Side-chain edits in a minibinder against a Lichenihabitantaceae glycosyl transferase

The target is a glycosyl transferase from Lichenihabitantaceae, or possibly one domain of it: MISVLVLGSSTAAGRRPTSSDSVRTLAALVPGAVDGLVRDVVLVATTADAELAKVADYAGCSFVAEPDFARSLQVGAARARSEQILILLAGVSFDRALIDEMAGLASRHSGWLEGGVGVKSVETGWFGRIMPSLVPTVGLVVLRKHLTGVSADSFQALQRQVRPRRTFKTRAWAGGD

The starting minibinder has the sequence: MSIFFSKSGLRSLAERLLRSGSNSEAARRALSILDSSDDSDADGLKEAFEILATAILEDDDRR

Backbone model:
Amino acid sequence: MISVLVLGSSTAAGRRPTSSDSVRTLAALVPGAVDGLVRDVVLVATTADAELAKVADYAGCSFVAEPDFARSLQVGAARARSEQILILLAGVSFDRALIDEMAGLASRHSGWLEGGVGVKSVETGWFGRIMPSLVPTVGLVVLRKHLTGVSADSFQALQRQVRPRRTFKTRAWAGGD
Amino acid sequence: MSIFFSKSGLRSLAERLLRSGSNSEAARRALSILDSSDDSDADGLKEAFEILATAILEDDDRR
């Protein structure tokens, strides 16, 4: 089983997310909850956000509001019930194929890797087709211990610190305007 | 602290919305879906959540 941190204040496009972005991501996790892959979800914000707190309450999520990004990850990881943590940007969505891939990997390996596993965006541009390394990472599976004491000030900084050695074959939609 | 995503939780939310008189159509649609679904129907639960969450956010964001 895994826990999920949904980063309610961060999007792949770098724009300010809305509560609808978080709703899309939470809805995409529903099949994972039904299948028993997702144990719990923590909705994380870096601002006081009454709408996001309502979304968390209605979805049955924990809610964390911490102005400092690194601390938001630390507090979110402490609230998570599982040692394996999936971090998702707000607005990210995916179909069942990604959930099945995560469940399959988790069931065969006692280690989700110490180096983490990345979730890549669906390629949408010419550069991504020619240079796959330019395809954005929109999610990251890590261990709780990788987030304890973490100093990353953004999702991109976190990704650079973890340097995931593997990525899922199934990609996710980054969400957008 | 709630359990992430339960049929009973969504039903309770929809029933509260019906009692308040706000978002009654969304609440009725969500209840109809939940009544025809069981706990293993991920598509039904997902749809009910999307209906309720969208209606509540639209009500809060009426500007």

All structures and binding effects described here are computed, not measured.

The first round combines I3F, L10F and D61R, and the mutant looks like an improvement in predicted binding. Binder F3, in the N-terminal loop, only grazes target A59 and G60, as isoleucine does. F10, in the binder's helix 1, brushes target A59 as well as Y58, and position 61 in helix 3 trades a glancing contact with target E51 for one with S20. Nearby, binder F4 shifts from target L29 and A59 to R39 and D40, binder F5 takes up target L29, and binder S2 leaves target G60. This round cannot apportion the credit, and all three edits pass into the incumbent, the best design so far.

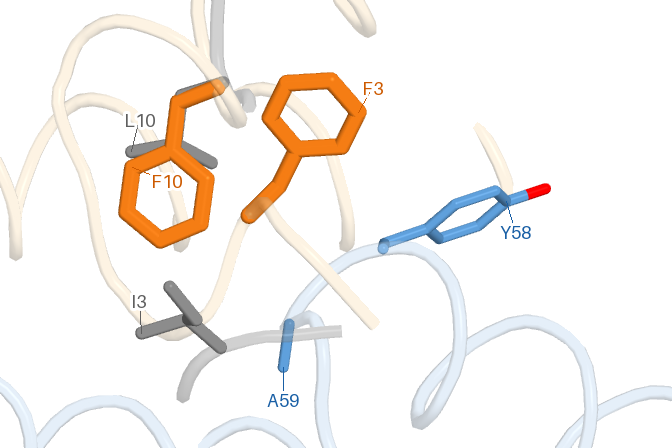
I3F and L10F near target Y58 and A59, with the old binder laid onto the new pose, old side chains in gray, new ones in orange and target residues in blue. Each close-up shows one of several predicted models, with close polar atoms joined by dashes; a bond that most other predictions lack is treated as absent in the text.

Carrying F49V, the binder is predicted to bind far worse than the incumbent. F49 projects from helix 3 into a largely nonpolar patch formed by target V23, L26, A27, Y58 and A59. With valine there, no reliable bound arrangement emerges. A short, branched side chain probably cannot span the surface that the ring covers, and F49 stays.

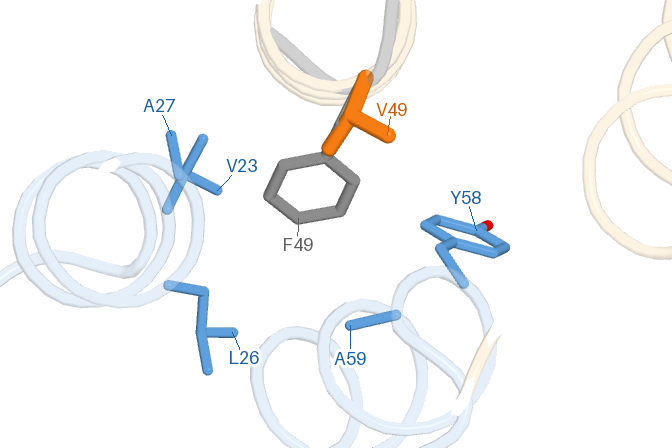
F49V, with the variant laid onto the earlier design's pose, among target V23, L26, A27, Y58 and A59.

Round three brings L45S: a worse binder, by prediction. This helix 3 leucine lightly touches target V30 and V34, and serine keeps only the touch on V30. So small a loss explains little, although a polar side chain may weaken the binder's own hydrophobic packing. The edit is dropped.

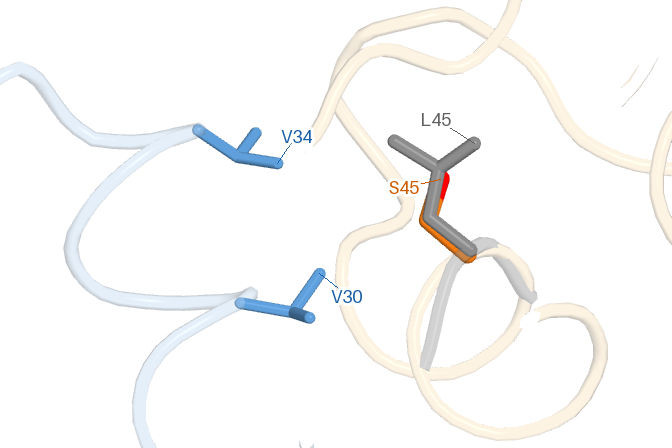
L45S beside target V30 and V34.

As a variant of the incumbent, L57F is a weaker binder in the computation. Late in helix 3, leucine rests against target S19 and E51, while phenylalanine keeps both and adds V23 and V55. The contacts do not explain the decline, which shows that touching more of the target need not help. Leucine is retained.

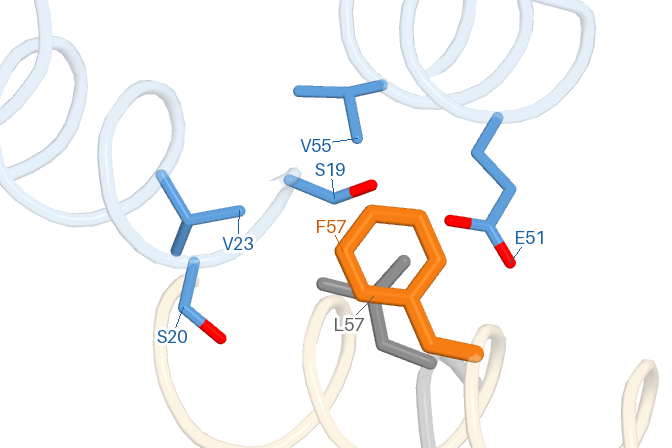
L57F with target S19, S20, V23, E51 and V55.

For binding to the target, K46A is predicted to be beneficial. The helix 3 lysine lies against target A27 and V30, whereas alanine meets V30 alone. Elsewhere, binder E50 gains a salt bridge to target R24 and binder R61 a hydrogen bond to target S19, which binder L57 releases. Removing a long, charged side chain from a nonpolar surface plausibly lets the helix settle more comfortably. K46A joins the incumbent.

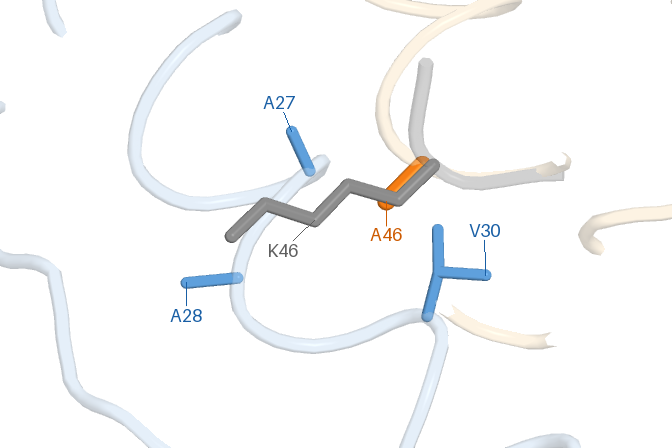
K46A facing target A27, A28 and V30.

Round six combines F5V, D43E and F49H, and the modelled mutant looks like a large step backward. In the incumbent, loop residue F5 contacts target L26, L29, V30, A33 and A59 and shares a backbone hydrogen bond with A59. Binder F49 fills its nonpolar patch, and binder D43 merely skims target P31. The mutant cannot be placed on the target with confidence. Losing two buried phenylalanines is a likely cause, but the edits are not separated, and none is kept.

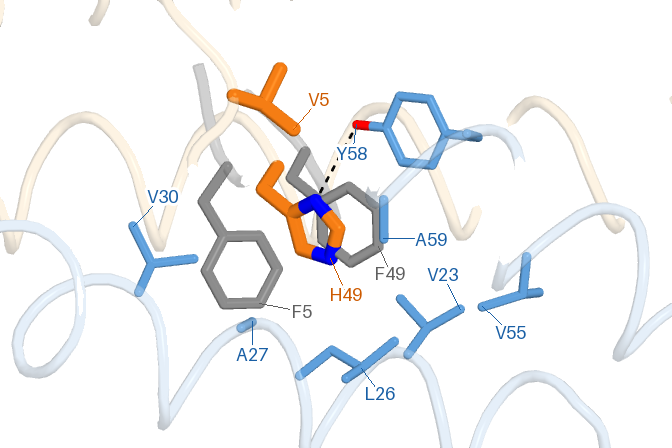
F49H and F5V with target V23, L26, A27, V30, V55, Y58 and A59.

With F4Y, the binder is expected to bind far worse than the incumbent. Loop residue F4 nestles among target A33, V38, R39, D40 and V41, but tyrosine leaves this site and only brushes target A59 and G60. Binder F3 moves onto target A33, V38 and D40, while binder F5 loses target L26, L29 and A33. The site seems unable to accommodate the added hydroxyl, and the loop rearranges at a cost. The incumbent stands.

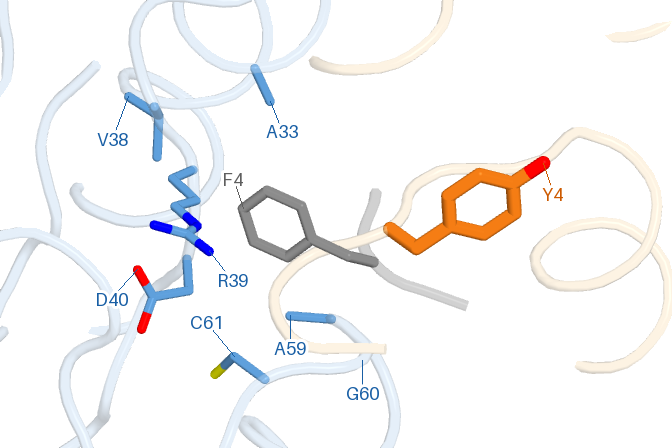
F4Y with target A33, V38, R39, D40, A59, G60 and C61.

Next comes T54L: a better binder, as modelled. Threonine in helix 3 scarcely reaches target V23, whereas leucine sits against both S20 and V23. The longer nonpolar side chain may cover this part of the target helix more fully, and the gain comes despite the loss of the salt bridge between binder E50 and target R24. The edit is carried forward.

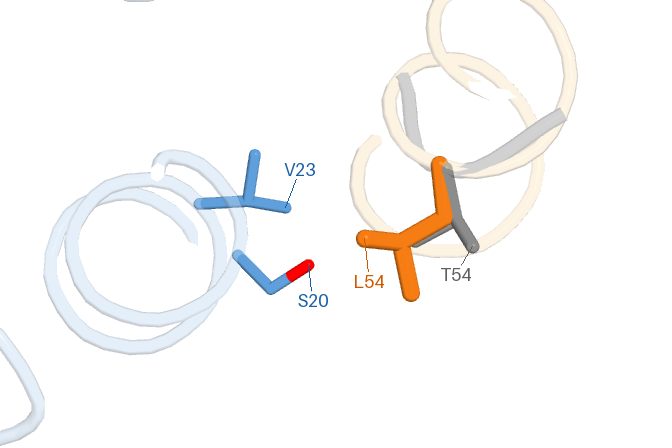
T54L beside target S20 and V23.

As a variant of the incumbent, the reversion F3I is predicted to be a much weaker binder. Either side chain makes only marginal contact with target A59 and G60, so the direct contacts offer no explanation. However, binder S2 loses a hydrogen bond to the backbone of target D57, binder F4 loses target R39, and binder E50 loses target V23. F3 may therefore act by shaping the loop. This round isolates one of the first three edits and shows that it matters in the present background, so F3 remains.

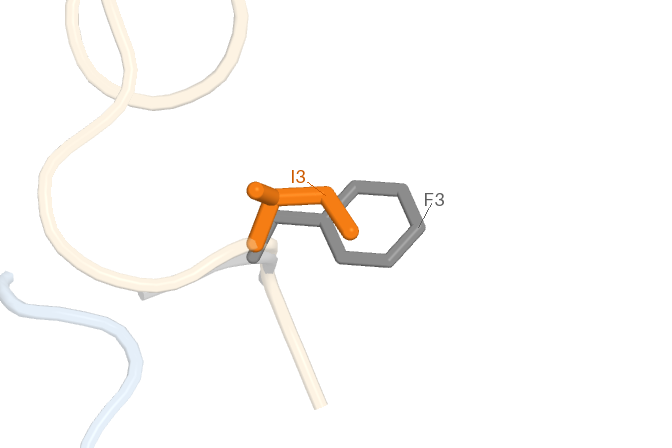
F3I, with no target residue close enough to be drawn.

For predicted binding, F5H is strongly detrimental. Histidine gives up the phenylalanine's nonpolar seat and its backbone hydrogen bond to target A59, managing only light contact with target A33 and V34. Binder F4 slips from target V38 and R39 toward V30, binder F3 settles on target A59, and binder S2 loses its bond to target D57. A polar ring appears to be a poor substitute on this hydrophobic surface, and the edit is discarded.

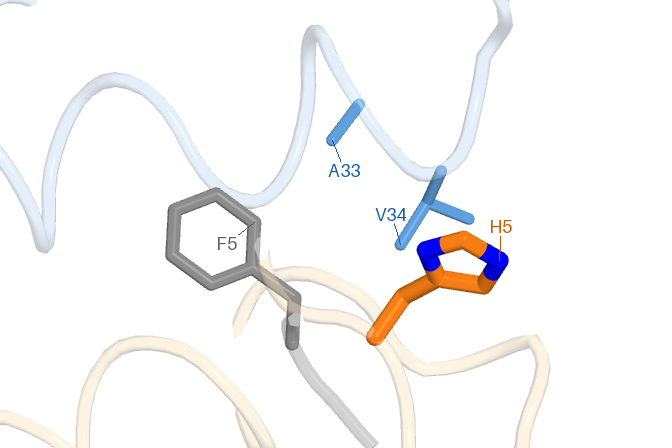
F5H near target A33 and V34, with the old binder laid onto the new pose.

The A53S mutant looks like a large step backward in the computation. Both side chains contact target V23 from helix 3, yet with serine, binder S2 loses its bond to target D57 and binder F4 loses target V38. One reading is that a hydroxyl pressed against valine sheds water without finding a partner, although the local contacts do not account for the size of the effect. Alanine stays.

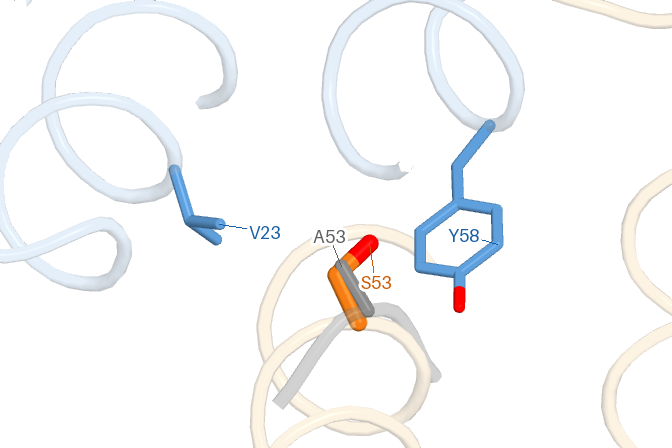
A53S with target V23 and Y58.

Carrying I56L, the binder is predicted to bind better than the incumbent. Both isomers lie against target Y58 from helix 3. With leucine, binder R16 in helix 1 gains a salt bridge to target D57, and binder D60 packs against target K54. Leucine generally suits a helix better than the β-branched isoleucine, and its shape may ease these neighbors toward the target. I56L enters the incumbent.

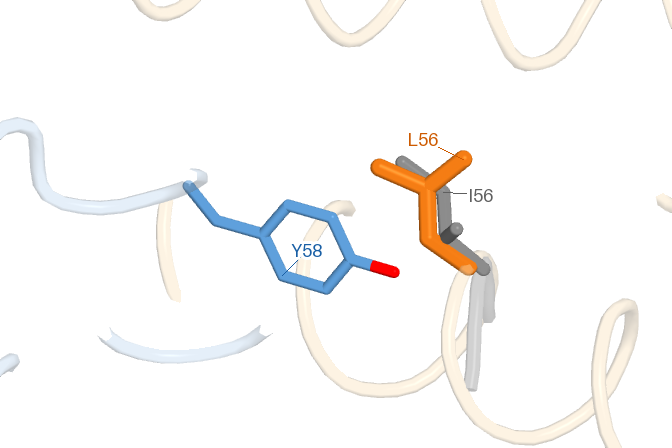
I56L against target Y58.

Round thirteen brings A42I: a worse binder, by prediction. Early in helix 3, alanine contacts target P31 and V34, and isoleucine keeps both while also reaching target R96. The added contact does not explain the loss, though a bulky, branched residue may crowd a site that a methyl group already fits. The edit is not adopted.

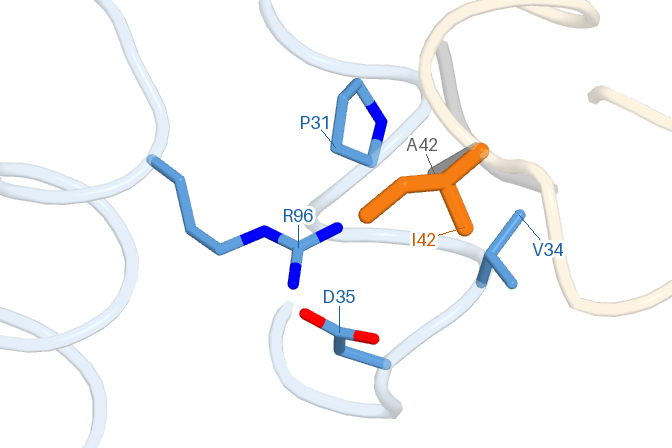
A42I with target P31, V34, D35 and R96.

As a variant of the incumbent, the reversion L54T is computed to bind about equally well. Leucine's packing against target S20 and V23 shrinks back to a faint touch on V23. The advantage seen in round eight is thus not reproduced once I56L is present, which suggests that it depends on context or is less secure than it first appears. The incumbent keeps L54.

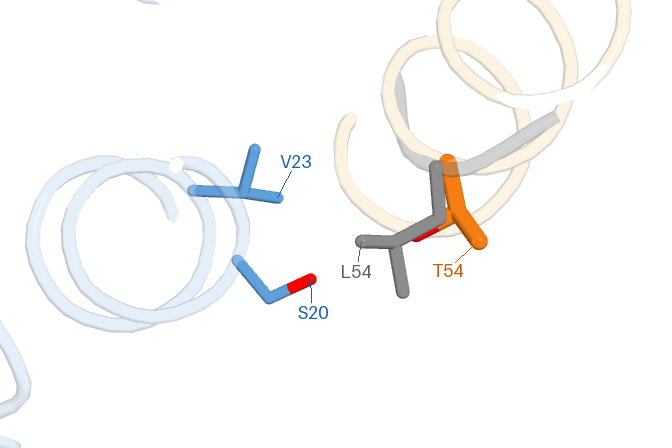
L54T beside target S20 and V23.

For binding to the target, the combination of F4L, L13V and A53Y is predicted to be strongly detrimental. Binder L4 contacts target V30 and A33, abandoning the phenylalanine's reach across V38 to V41 and C61. V13 in the binder's helix 1 still meets target Y58. Binder Y53 extends beyond target V23 to Y58 and A59 and hydrogen bonds to the Y58 backbone. Other contacts appear, including a hydrogen bond from binder R16 to target Y58, but binder F5 loses target L26, L29 and its backbone bond to A59. The gains along the helices apparently fail to offset a dislodged loop. No single edit can be blamed, and all three are dropped.

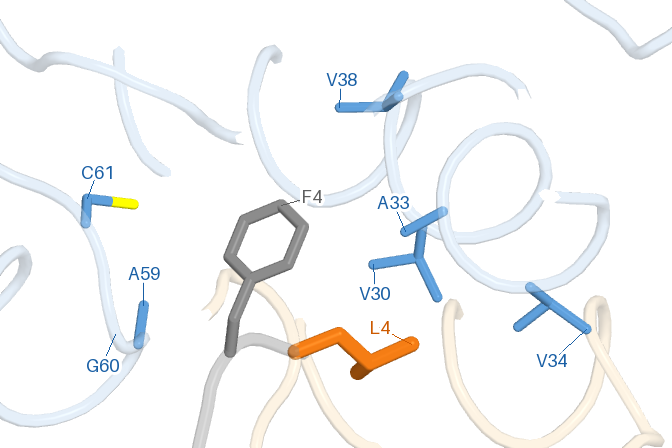
F4L with target V30, A33, V34, V38, A59, G60 and C61.

The F4K mutant looks like a step backward in modelled binding. Like tyrosine, lysine vacates the phenylalanine's site and only skims target A59 and G60. Binder F3 partly fills in at target A33 and V41, while binder F5 loses target L29 and the backbone bond to A59. Together with the tyrosine and leucine variants, this suggests that the site prefers a large, wholly nonpolar ring. F4 is retained.

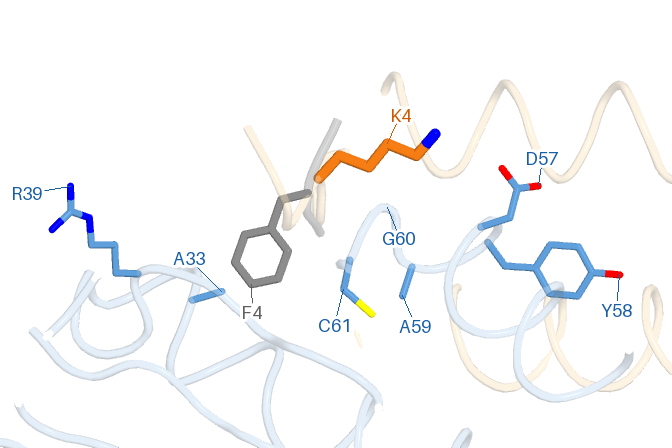
F4K with target A33, R39, D57, Y58, A59, G60 and C61.

Carrying F5Q, the binder is expected to bind worse than the incumbent. Where phenylalanine covers target L26, L29, V30, A33 and A59, glutamine finds no lasting contact. Binder F4 also moves from target D40, V41 and C61 to A59, and binder F3 takes up target A33 and V41. As with histidine, a polar side chain seems unable to hold the loop on this surface, and the edit is set aside.

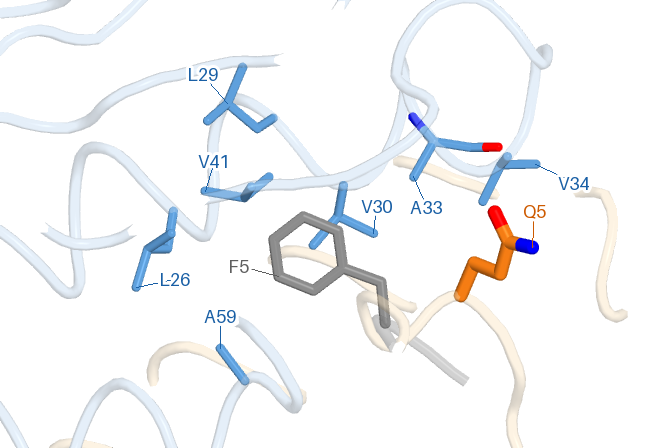
F5Q with target L26, L29, V30, A33, V34, V41 and A59.

The best design overall is the incumbent from round twelve, which carries I3F, L10F, K46A, T54L, I56L and D61R. It is predicted to bind far better than the starting design, through a confidently modelled interface.

Its sequence is: MSFFFSKSGFRSLAERLLRSGSNSEAARRALSILDSSDDSDADGLAEAFEILALALLEDDRRR

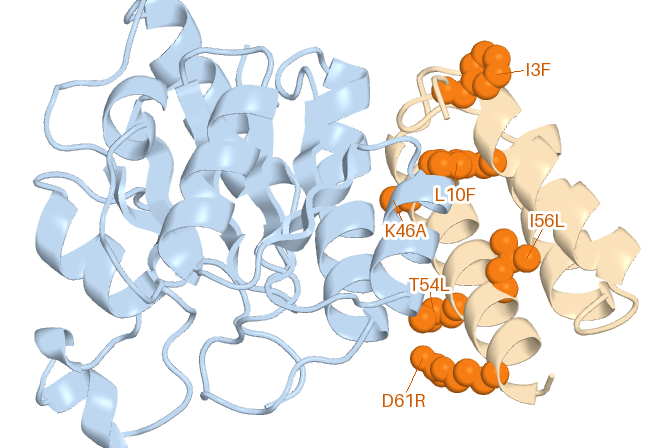
The whole final complex, with the target in pale blue, the binder in pale orange and the side chains that differ from the start as orange spheres.

Against this target, the predictions favor a binder anchored by three phenylalanines. In the loop, F4 occupies the site formed by target A33, V38 to V41 and C61, and binder F5 covers target L26, L29, V30 and A33 while pairing its backbone with A59. From helix 3, binder F49 bridges target V23, L26 and A27 on one side and Y58 and A59 on the other. Phenylalanine is also favored over isoleucine at binder position 3, despite making little direct contact.

Around these anchors, the predictions favor alanine at binder positions 42, 46 and 53 and leucine at 45, 56 and 57, while position 54 accepts leucine or threonine in the final background. Complementary charges line the edge, with binder R16, D60 and R61 paired to target D57, K54 and E51 respectively, although none of these pairs is tested alone. The changes to avoid are smaller or more polar residues at the anchors, serine at binder position 45 or 53, and extra bulk at 42 or 57, even when it adds contacts.